Mutating a minibinder against a nucleoside deaminase

The target is a nucleoside deaminase from Gemmatimonadaceae: MQLALNEARRALHVGEAPIGCVLLDADGSVIGAGHNAMRETGVVTAHAEMKAFEAAANKVLPGQSYTLVTTLEPCVMCTGAAMLAGVTTIVYGLKAPADAGTARVEPPDSPNATAPAVIGQVGAAESRALFHQWLEMHGDDESRCEQRLFIDQLLALTDEVVSGESTKPTATRARPNSESPLCPQ

The starting design is a 92-residue minibinder: GLSDEEAMNEAMRLLFNSEIFEAFEFLKDEYGLSDEIADKLMNFILDVMTSQELLSKFEVIFDEEDGEYYVYKKPEGDEILEEFKKIVEKNR

Predicted complex (target, then binder):
């Protein structure tokens, strides 16, 4: 959705990885919004989804439908958080195969936990374009090398999926790509 | 040069088309702003774009033929334009 992409555009402007998120109630009203803030805060868990949940504080009520809309497929942490928060639908943009929680996390048995419906690849091209723009604006900035490595891997993995090659996963190929530049000390 | 309304609409148009740096440079050149003040103005525009209520006061059109967004302030957005003007005037 466009509002989540606008949060990602805000992230890009402030030098963060361009990931944005909104939380919607059943009427389609935004009750929480946020963008990736890991660099800005120094907090490794400051993902866009987590910021949206923080902003929604006290507005998430039992027994109601909530939609989490995020520009990048939520990781295992954020998927678990969405389930515990009672999110009923996850809509995401670009796939994130390395960290994806939507296929890896089983719903908790907690009474208020949900098994959200998942709808992917909504605005994926727009989300992908923002990562390319991040590389143009910040790709040579040594202080952002870890973000660059994340974004390089993300773009490589999603390009591989588009190529249509379905390779059987092997444990021996789980190592990081050694062709990627390492961050200087 | 452009009116303040036209400048605000153009900056939003650039941002909707993912032209972040171009929007920043446009505002700097249009108003002769320092980087700091241009950044404040960008943050104001992004605050508008990320608010469901405030953004509803703009017409956002996607043209399928060229694949681009176009943005126009509605009359309901007059208060937003006045805030935009105040930020610009702080630098005079």
């Amino acid at each position: 959705m466009q509002l989540a992409l606008n949060e990602a555009r805000r992230a890009l402007h402030v030098g963060e990885a361009p990931i944005g998120c909104v939380l919607l109630d059943a009427d389609g009203s935004v009750i929480g919004a946020g963008h990736n803030a890991m660099r800005e805060t120094g907090v490794v868990t400051a993902h866009a989804e987590m910021k949206a949940f923080e902003a929604a504080a006290n507005k998430v009520l039992p027994g109601q439908s909530y939609t989490l809309v995020t520009t990048l497929e939520p990781c295992v942490m954020c998927t678990g958080a969405a389930m515990l928060a009672g999110v009923t639908t996850i809509v995401y943009g670009l796939k994130a195969p390395a960290d994806a929680g939507t296929a890896r996390v089983e719903p908790p048995d907690s009474p208020n936990a949900t098994a959200p419906a998942v709808i992917g690849q909504v605005g994926a091209a727009e989300s992908r374009a923002l990562f390319h723009q991040w590389l143009e604006m910040h790709g040579d900035d040594e202080s952002r090398c870890e973000q660059r490595l994340f974004i390089d891997q993300l773009l490589a993995l999603t390009d591989e999926v588009v190529s249509g090659e379905s390779t059987k996963p092997t444990a021996t190929r789980a190592r990081p790509n050694s062709e990627s530049p390492l961050c200087p000390q | 040069g452009l009116s303040d309304e036209e400048a605000m609409n153009e900056a939003m148009r650039l941002l909707f088309n993912s032209e972040i740096f171009e929007a920043f440079e446009f505002l700097k050149d249009e108003y002769g702003l320092s980087d700091e003040i241009a950044d404040k103005l960008m943050n104001f525009i992004l605050d508008v774009m990320t608010s469901q209520e405030l953004l509803s006061k703009f017409e956002v059109i996607f043209d399928e033929e060229d694949g681009e967004y176009y943005v126009y302030k509605k009359p309901e957005g007059d208060e937003i334009l006045e805030e935009f003007k105040k930020i610009v005037e702080k630098n005079r």

Every structure and outcome here is a computed prediction, and none has been checked by experiment.

Where does E19I/L55Y stand relative to the starting design, our first parent sequence? The binder's Glu19, in a loop, only grazes target Gln133, and its Leu55, in helix 4, brushes target Leu3 and Asn6. The mutant is predicted to fall behind. It has no reliable placement on the target, and such faint original contacts do not explain why.

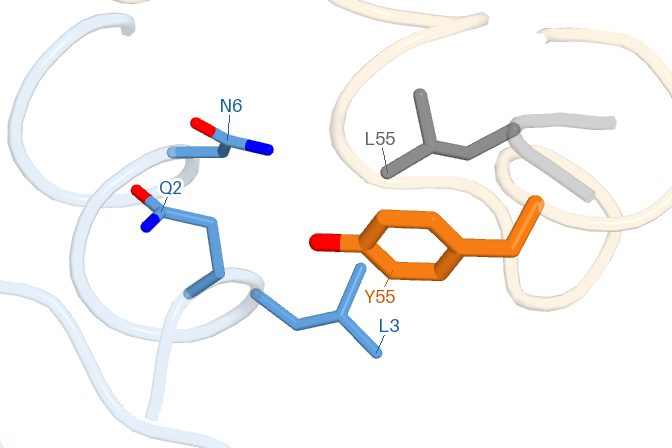
L55Y overlaid on the parent's pose, with the old side chain gray, the new one orange and target Gln2, Leu3 and Asn6 blue. Throughout, dashed lines are the polar contacts of just the one model drawn; the text follows the consensus of the predictions, so the two can differ.

Suppose T50Q/Q52R is introduced: what happens to binding? Thr50, in binder helix 3, rests against target Asn6, Glu7 and Arg10 and hydrogen-bonds to that arginine. Gln52, in helix 4, touches target Leu3 and Val30 and hydrogen-bonds to the backbone of Gly28 and Val30. Predicted binding weakens, and the pose becomes uncertain. Both replacements are longer and may overshoot their hydrogen-bond partners.

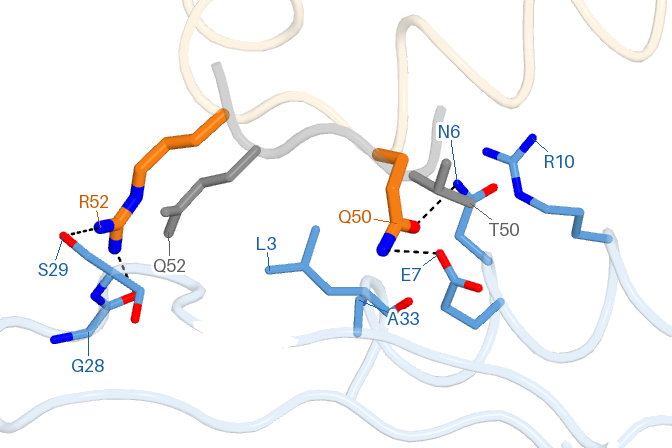
T50Q/Q52R with target Leu3, Asn6, Glu7, Arg10 and Gly28.

Does T50I, at that same threonine beside target Asn6, Glu7 and Arg10, reduce predicted affinity? Yes, it does, and no dependable pose emerges. Isoleucine branches like threonine but is larger and lacks the hydroxyl, suggesting that this spot suits a small hydrogen-bonding side chain.

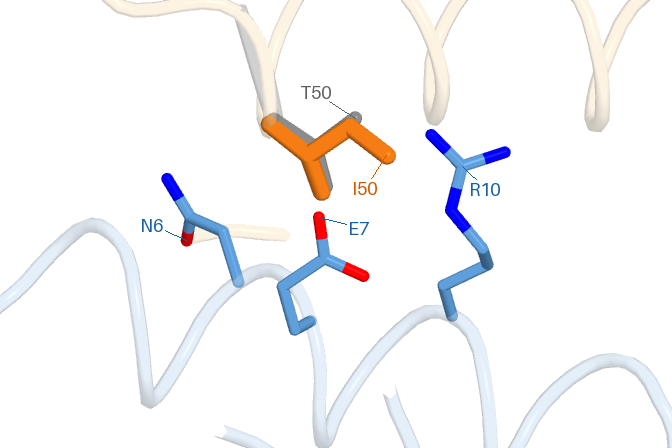
T50I overlaid on the parent's pose, by target Asn6, Glu7 and Arg10.

Would skipping M49I mean missing a better binder? Met49, in binder helix 3, lies against target Asn6 and makes a backbone hydrogen bond with it. No, modelled binding declines, with no clear docking position. Isoleucine branches close to the backbone and may fit less easily than flexible methionine.

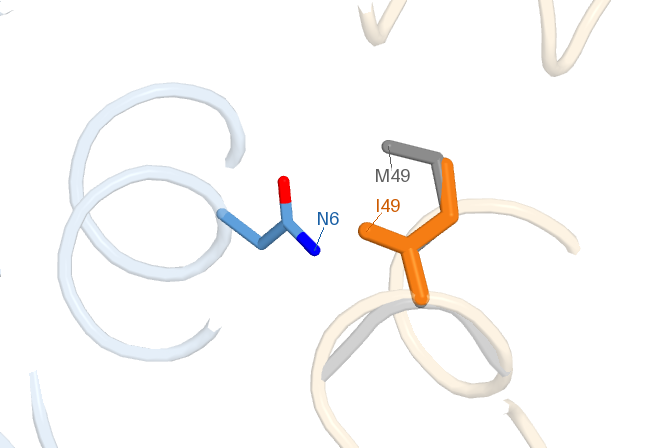
M49I overlaid on the parent's pose, by target Asn6.

Is M49L/T50Y, which changes both of these binder residues facing target Asn6, worse at binding than the parent sequence? Yes, it is predicted to be worse, and its contacts cannot be read reliably. Tyrosine may be too bulky for the threonine's place, though the leucine could also contribute.

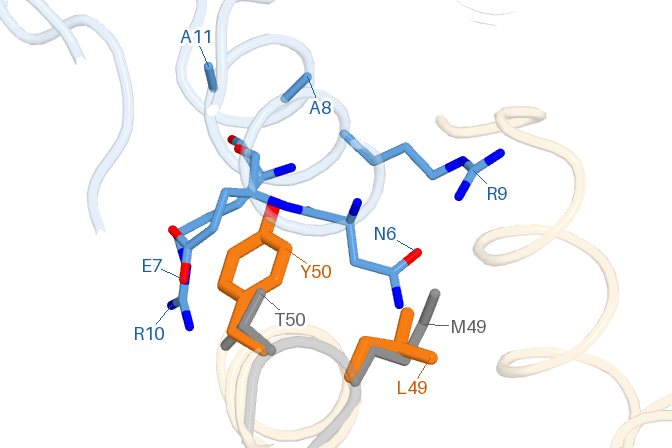
M49L/T50Y overlaid on the parent's pose, by target Asn6, Glu7, Arg9 and Arg10.

How does D47L compare with the parent sequence? Asp47, in binder helix 3, forms a salt bridge with target Arg10. The prediction puts the mutant behind, without a settled pose. Leucine cannot pair with a positive charge, so losing the salt bridge is the likely cost.

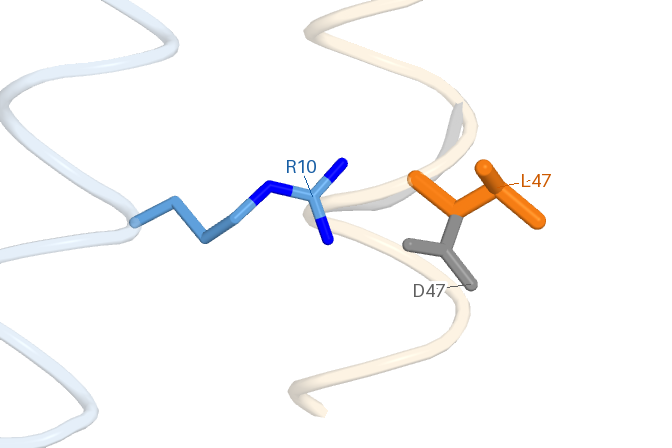
D47L overlaid on the parent's pose, by target Arg10.

What would M49F/Q52E do to binding? The binder's Met49 meets target Asn6, while its Gln52 bonds to the target backbone at Gly28 and Val30. Binding is expected to weaken, and the placement is uncertain. Glutamate lacks glutamine's hydrogen-bond donor, and phenylalanine is stiffer and wider than methionine; either could matter.

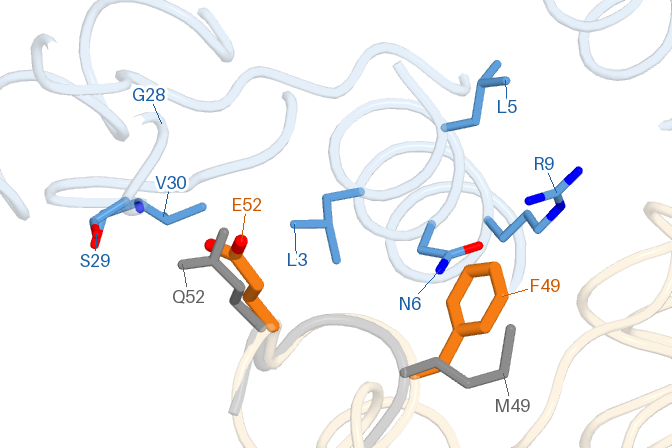
M49F/Q52E overlaid on the parent's pose, by target Leu3, Asn6, Gly28 and Val30.

Does N43M lower the binder's affinity? Asn43, in helix 3, only skims target Arg10, His13 and Val14. No, it raises the predicted affinity. Met43 settles against target His13 and Val14, probably because a longer, nonpolar side chain can cover surface that asparagine hardly reaches. N43M joins the parent sequence.

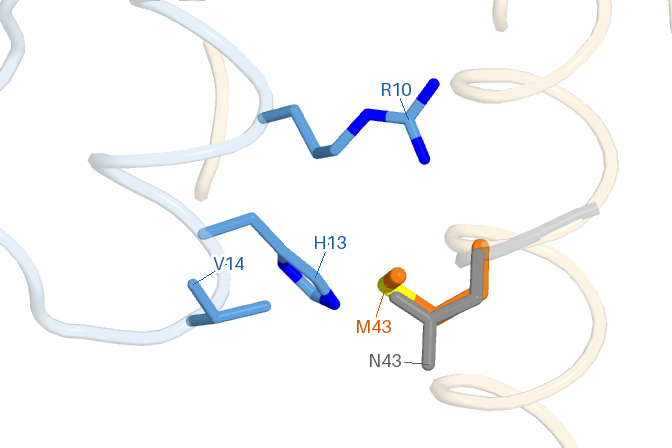
N43M with target Arg10, His13 and Val14.

Would leaving out F16W/F24M mean overlooking a better binder? Phe16, in binder helix 1, touches target Asn6 and makes a backbone hydrogen bond to Arg9, while Phe24, in helix 2, just grazes target His13. Yes, the mutant is predicted to bind better, and both mutations are kept. Trp16 retains the old contacts and adds packing and a hydrogen bond with target Gln2, although binder Tyr69 stops packing there. Met24 remains marginal. Tryptophan's larger ring and its NH group offer a plausible explanation, but neither mutation is tried alone.

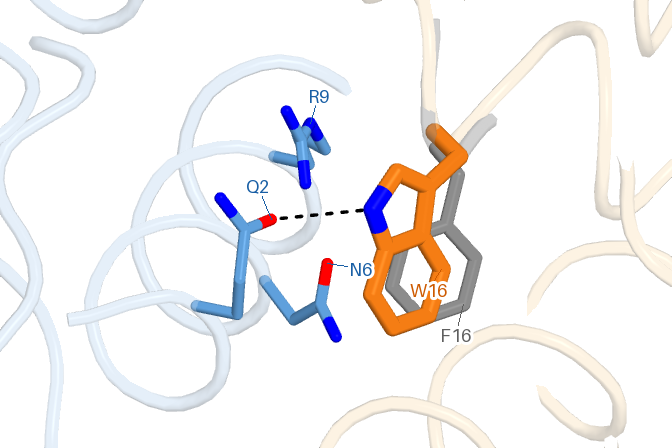
F16W with target Gln2, Asn6 and Arg9.

Is E19A/D47F a poorer binder than this updated parent sequence? It replaces the binder's Glu19, at the fringe of target Gln133, and its Asp47, the partner of target Arg10. Yes, it is predicted to be far poorer, with no trustworthy pose. As with D47L, the missing negative charge is a likely cause, though a cost from E19A cannot be excluded.

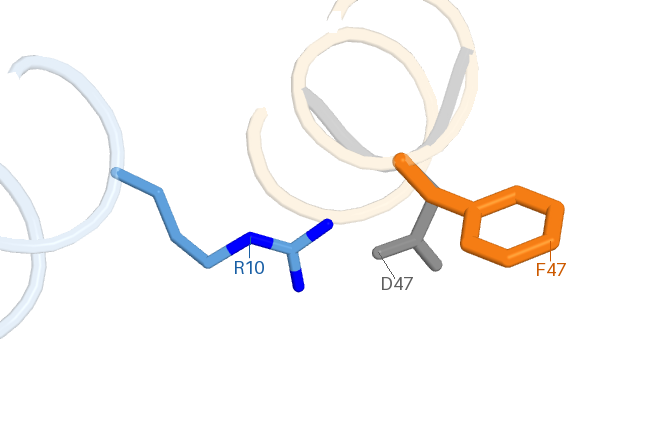
D47F overlaid on the parent's pose, by target Arg10.

Where does I20R land against the parent sequence? Ile20, in binder helix 2, nestles among target Arg9, Leu12 and His13 and makes a backbone hydrogen bond to Gln133. It lands far behind in predicted binding and cannot be placed with confidence. Arginine probably spoils a snug nonpolar fit while bringing a positive charge close to target Arg9.

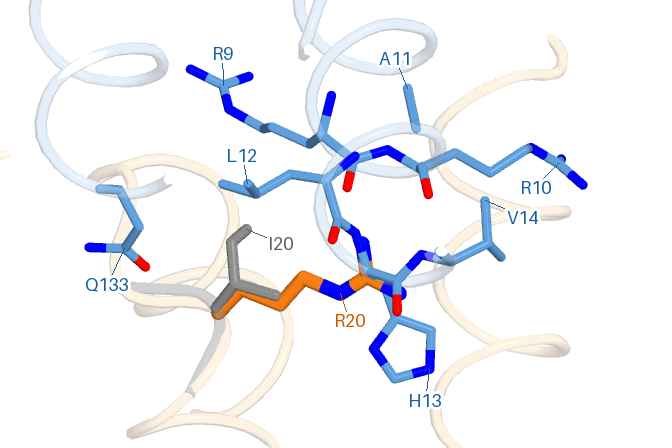
I20R overlaid on the parent's pose, by target Arg9, Leu12, His13 and Gln133.

Suppose the binder takes on M42L, in helix 3, where the methionine leans on target His13. What happens to binding? It is predicted to weaken. Leu42 still touches that histidine, but binder Ile20 no longer does. The shorter, branched side chain may shift the local packing, so a conservative swap can cost a neighbour its contact.

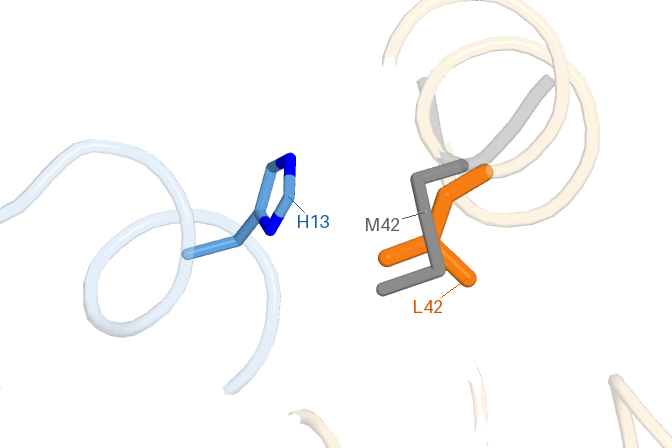
M42L with target His13.

Does D39T/T50I reduce affinity? Both positions lie in binder helix 3, where Asp39 hydrogen-bonds to target His13 and Thr50 to target Arg10. Yes, computed affinity falls sharply, and no reliable pose remains. T50I is already unfavorable alone, and losing the aspartate may add to that, but the parent sequence has changed in between, so the extra damage cannot be pinned on D39T.

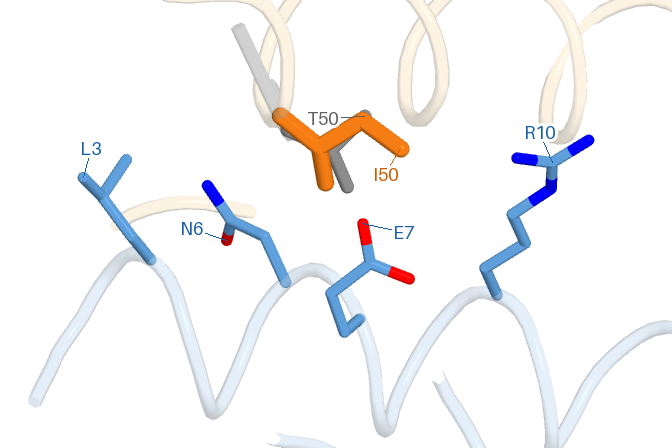
T50I with target Leu3, Asn6, Glu7 and Arg10.

Would dropping W16D/M49V mean missing a better binder? The binder's Trp16 engages target Gln2, Asn6 and Arg9, and its Met49 also meets Asn6. No, predicted binding declines steeply, leaving the pose unresolved. Aspartate gives up the broad ring, and valine brings the same early branching as M49I, so both may strip packing from around target Asn6.

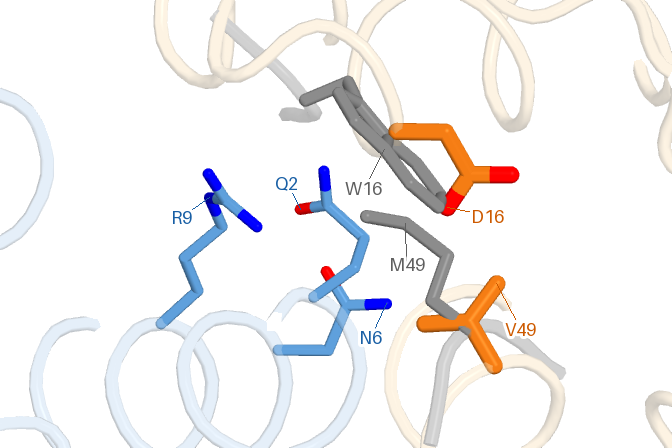
W16D/M49V with target Gln2, Asn6 and Arg9.

Is L15I/S18T worse at binding than the parent sequence? Leu15, in binder helix 1, makes a backbone hydrogen bond to target Arg9. Ser18, in the following loop, bonds to that arginine too and has a backbone hydrogen bond to target Gln133. No, the mutant is predicted to be better, and both mutations carry forward. The backbone bonds survive, Ile15 now presses against target Arg9, and Thr18 trades the serine's bond to Arg9 for packing against target Leu130 and Gln133. The added packing, from either or both, may outweigh the lost bond.

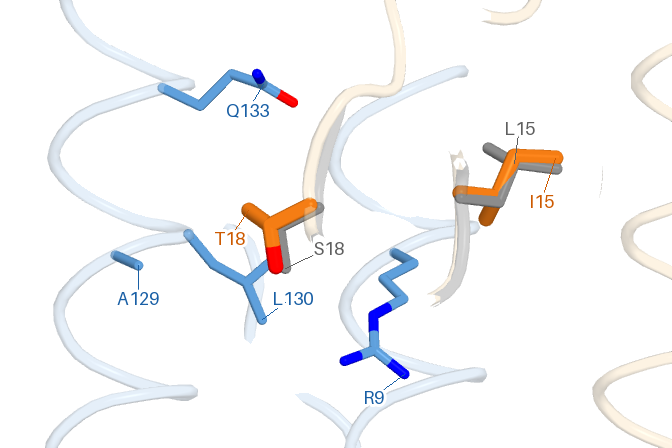
L15I/S18T with target Arg9, Ala129, Leu130 and Gln133.

Where does F21P/Y31F stand relative to the parent sequence? Both sites are in binder helix 2, where Phe21 hardly reaches target Gln133 and Tyr31 has no lasting contact with the target. The mutant comes out ahead in the prediction and becomes the parent sequence. Pro21 rests against target Met137, while Phe31 still makes no consistent contact. Binder Ile20 loses its packing with target Gln133, as does binder Met43 with target His13. Proline is often tolerated near the start of a helix and may steady this one, but the mixed contact changes do not settle which mutation helps.

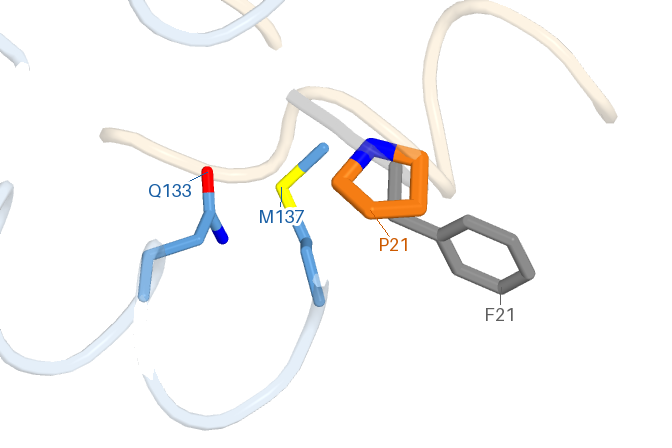
F21P with target Gln133 and Met137.

What would happen to binding with I20D/Q52K? The binder's Ile20 sits among target Arg9, Leu12 and His13, and its Gln52 touches target Leu3, Ser29 and Val30 while bonding to the backbone of Gly28 and Val30. Binding is predicted to weaken greatly, with no credible pose. A charge of either sign may be unwelcome at position 20, given I20R, and lysine cannot both donate and accept hydrogen bonds as glutamine does.

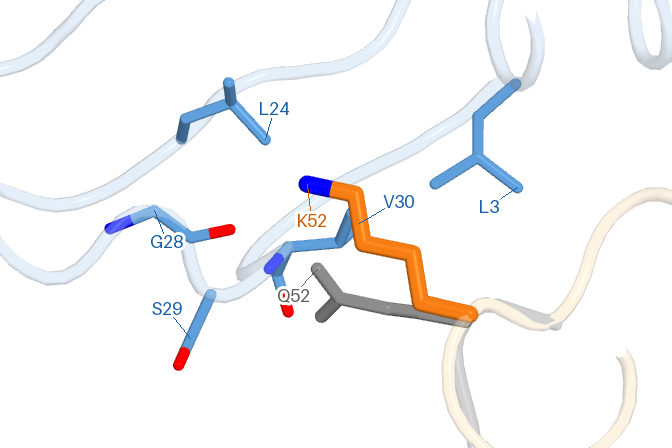
Q52K overlaid on the parent's pose, by target Leu3, Gly28, Ser29 and Val30.

The best design overall carries L15I/F16W/S18T/F21P/F24M/Y31F/N43M. It is predicted to bind far better than the starting design, and its interface is modelled with confidence.

Its sequence is: GLSDEEAMNEAMRLIWNTEIPEAMEFLKDEFGLSDEIADKLMMFILDVMTSQELLSKFEVIFDEEDGEYYVYKKPEGDEILEEFKKIVEKNR

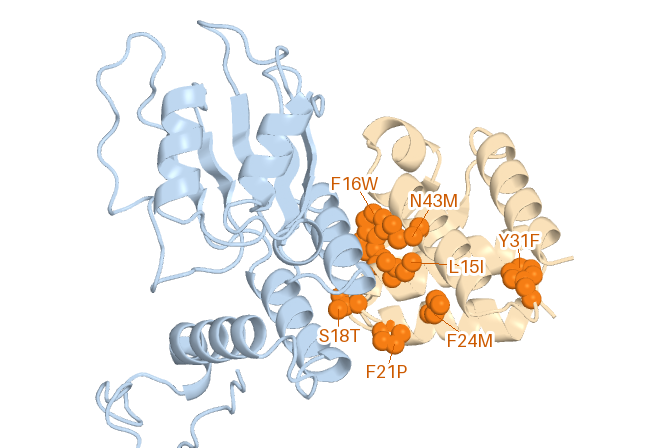
The whole final complex, with the target pale blue, the binder pale orange and side chains that differ from the start as orange spheres.

For this target, the predictions favor a binder that keeps its polar anchors and adds packing around them. The anchors are Asp39 for target His13, a negative Asp47 and a small, hydroxyl-bearing Thr50 for target Arg10, the neutral amide of Gln52 for the target backbone at Gly28 and Val30, and Tyr69 for target Gln2 and Glu126. Single mutants support positions 47 and 50, whereas 39 and 52 change only in pairs and 69 is never varied.

The favored packing comes from nonpolar Ile20 and Leu46 around target His13, and flexible methionines at 42, 43 and 49 against target His13, Val14 and Asn6, respectively. Paired mutations also point to a large aromatic Trp16 by target Gln2, branched Ile15 and Thr18 by target Arg9 and Leu130, and a compact Pro21 by target Met137. The predictions argue against putting a charge at binder position 20, removing the one at 47, enlarging Thr50, or swapping Met42 or Met49 for a branched side chain.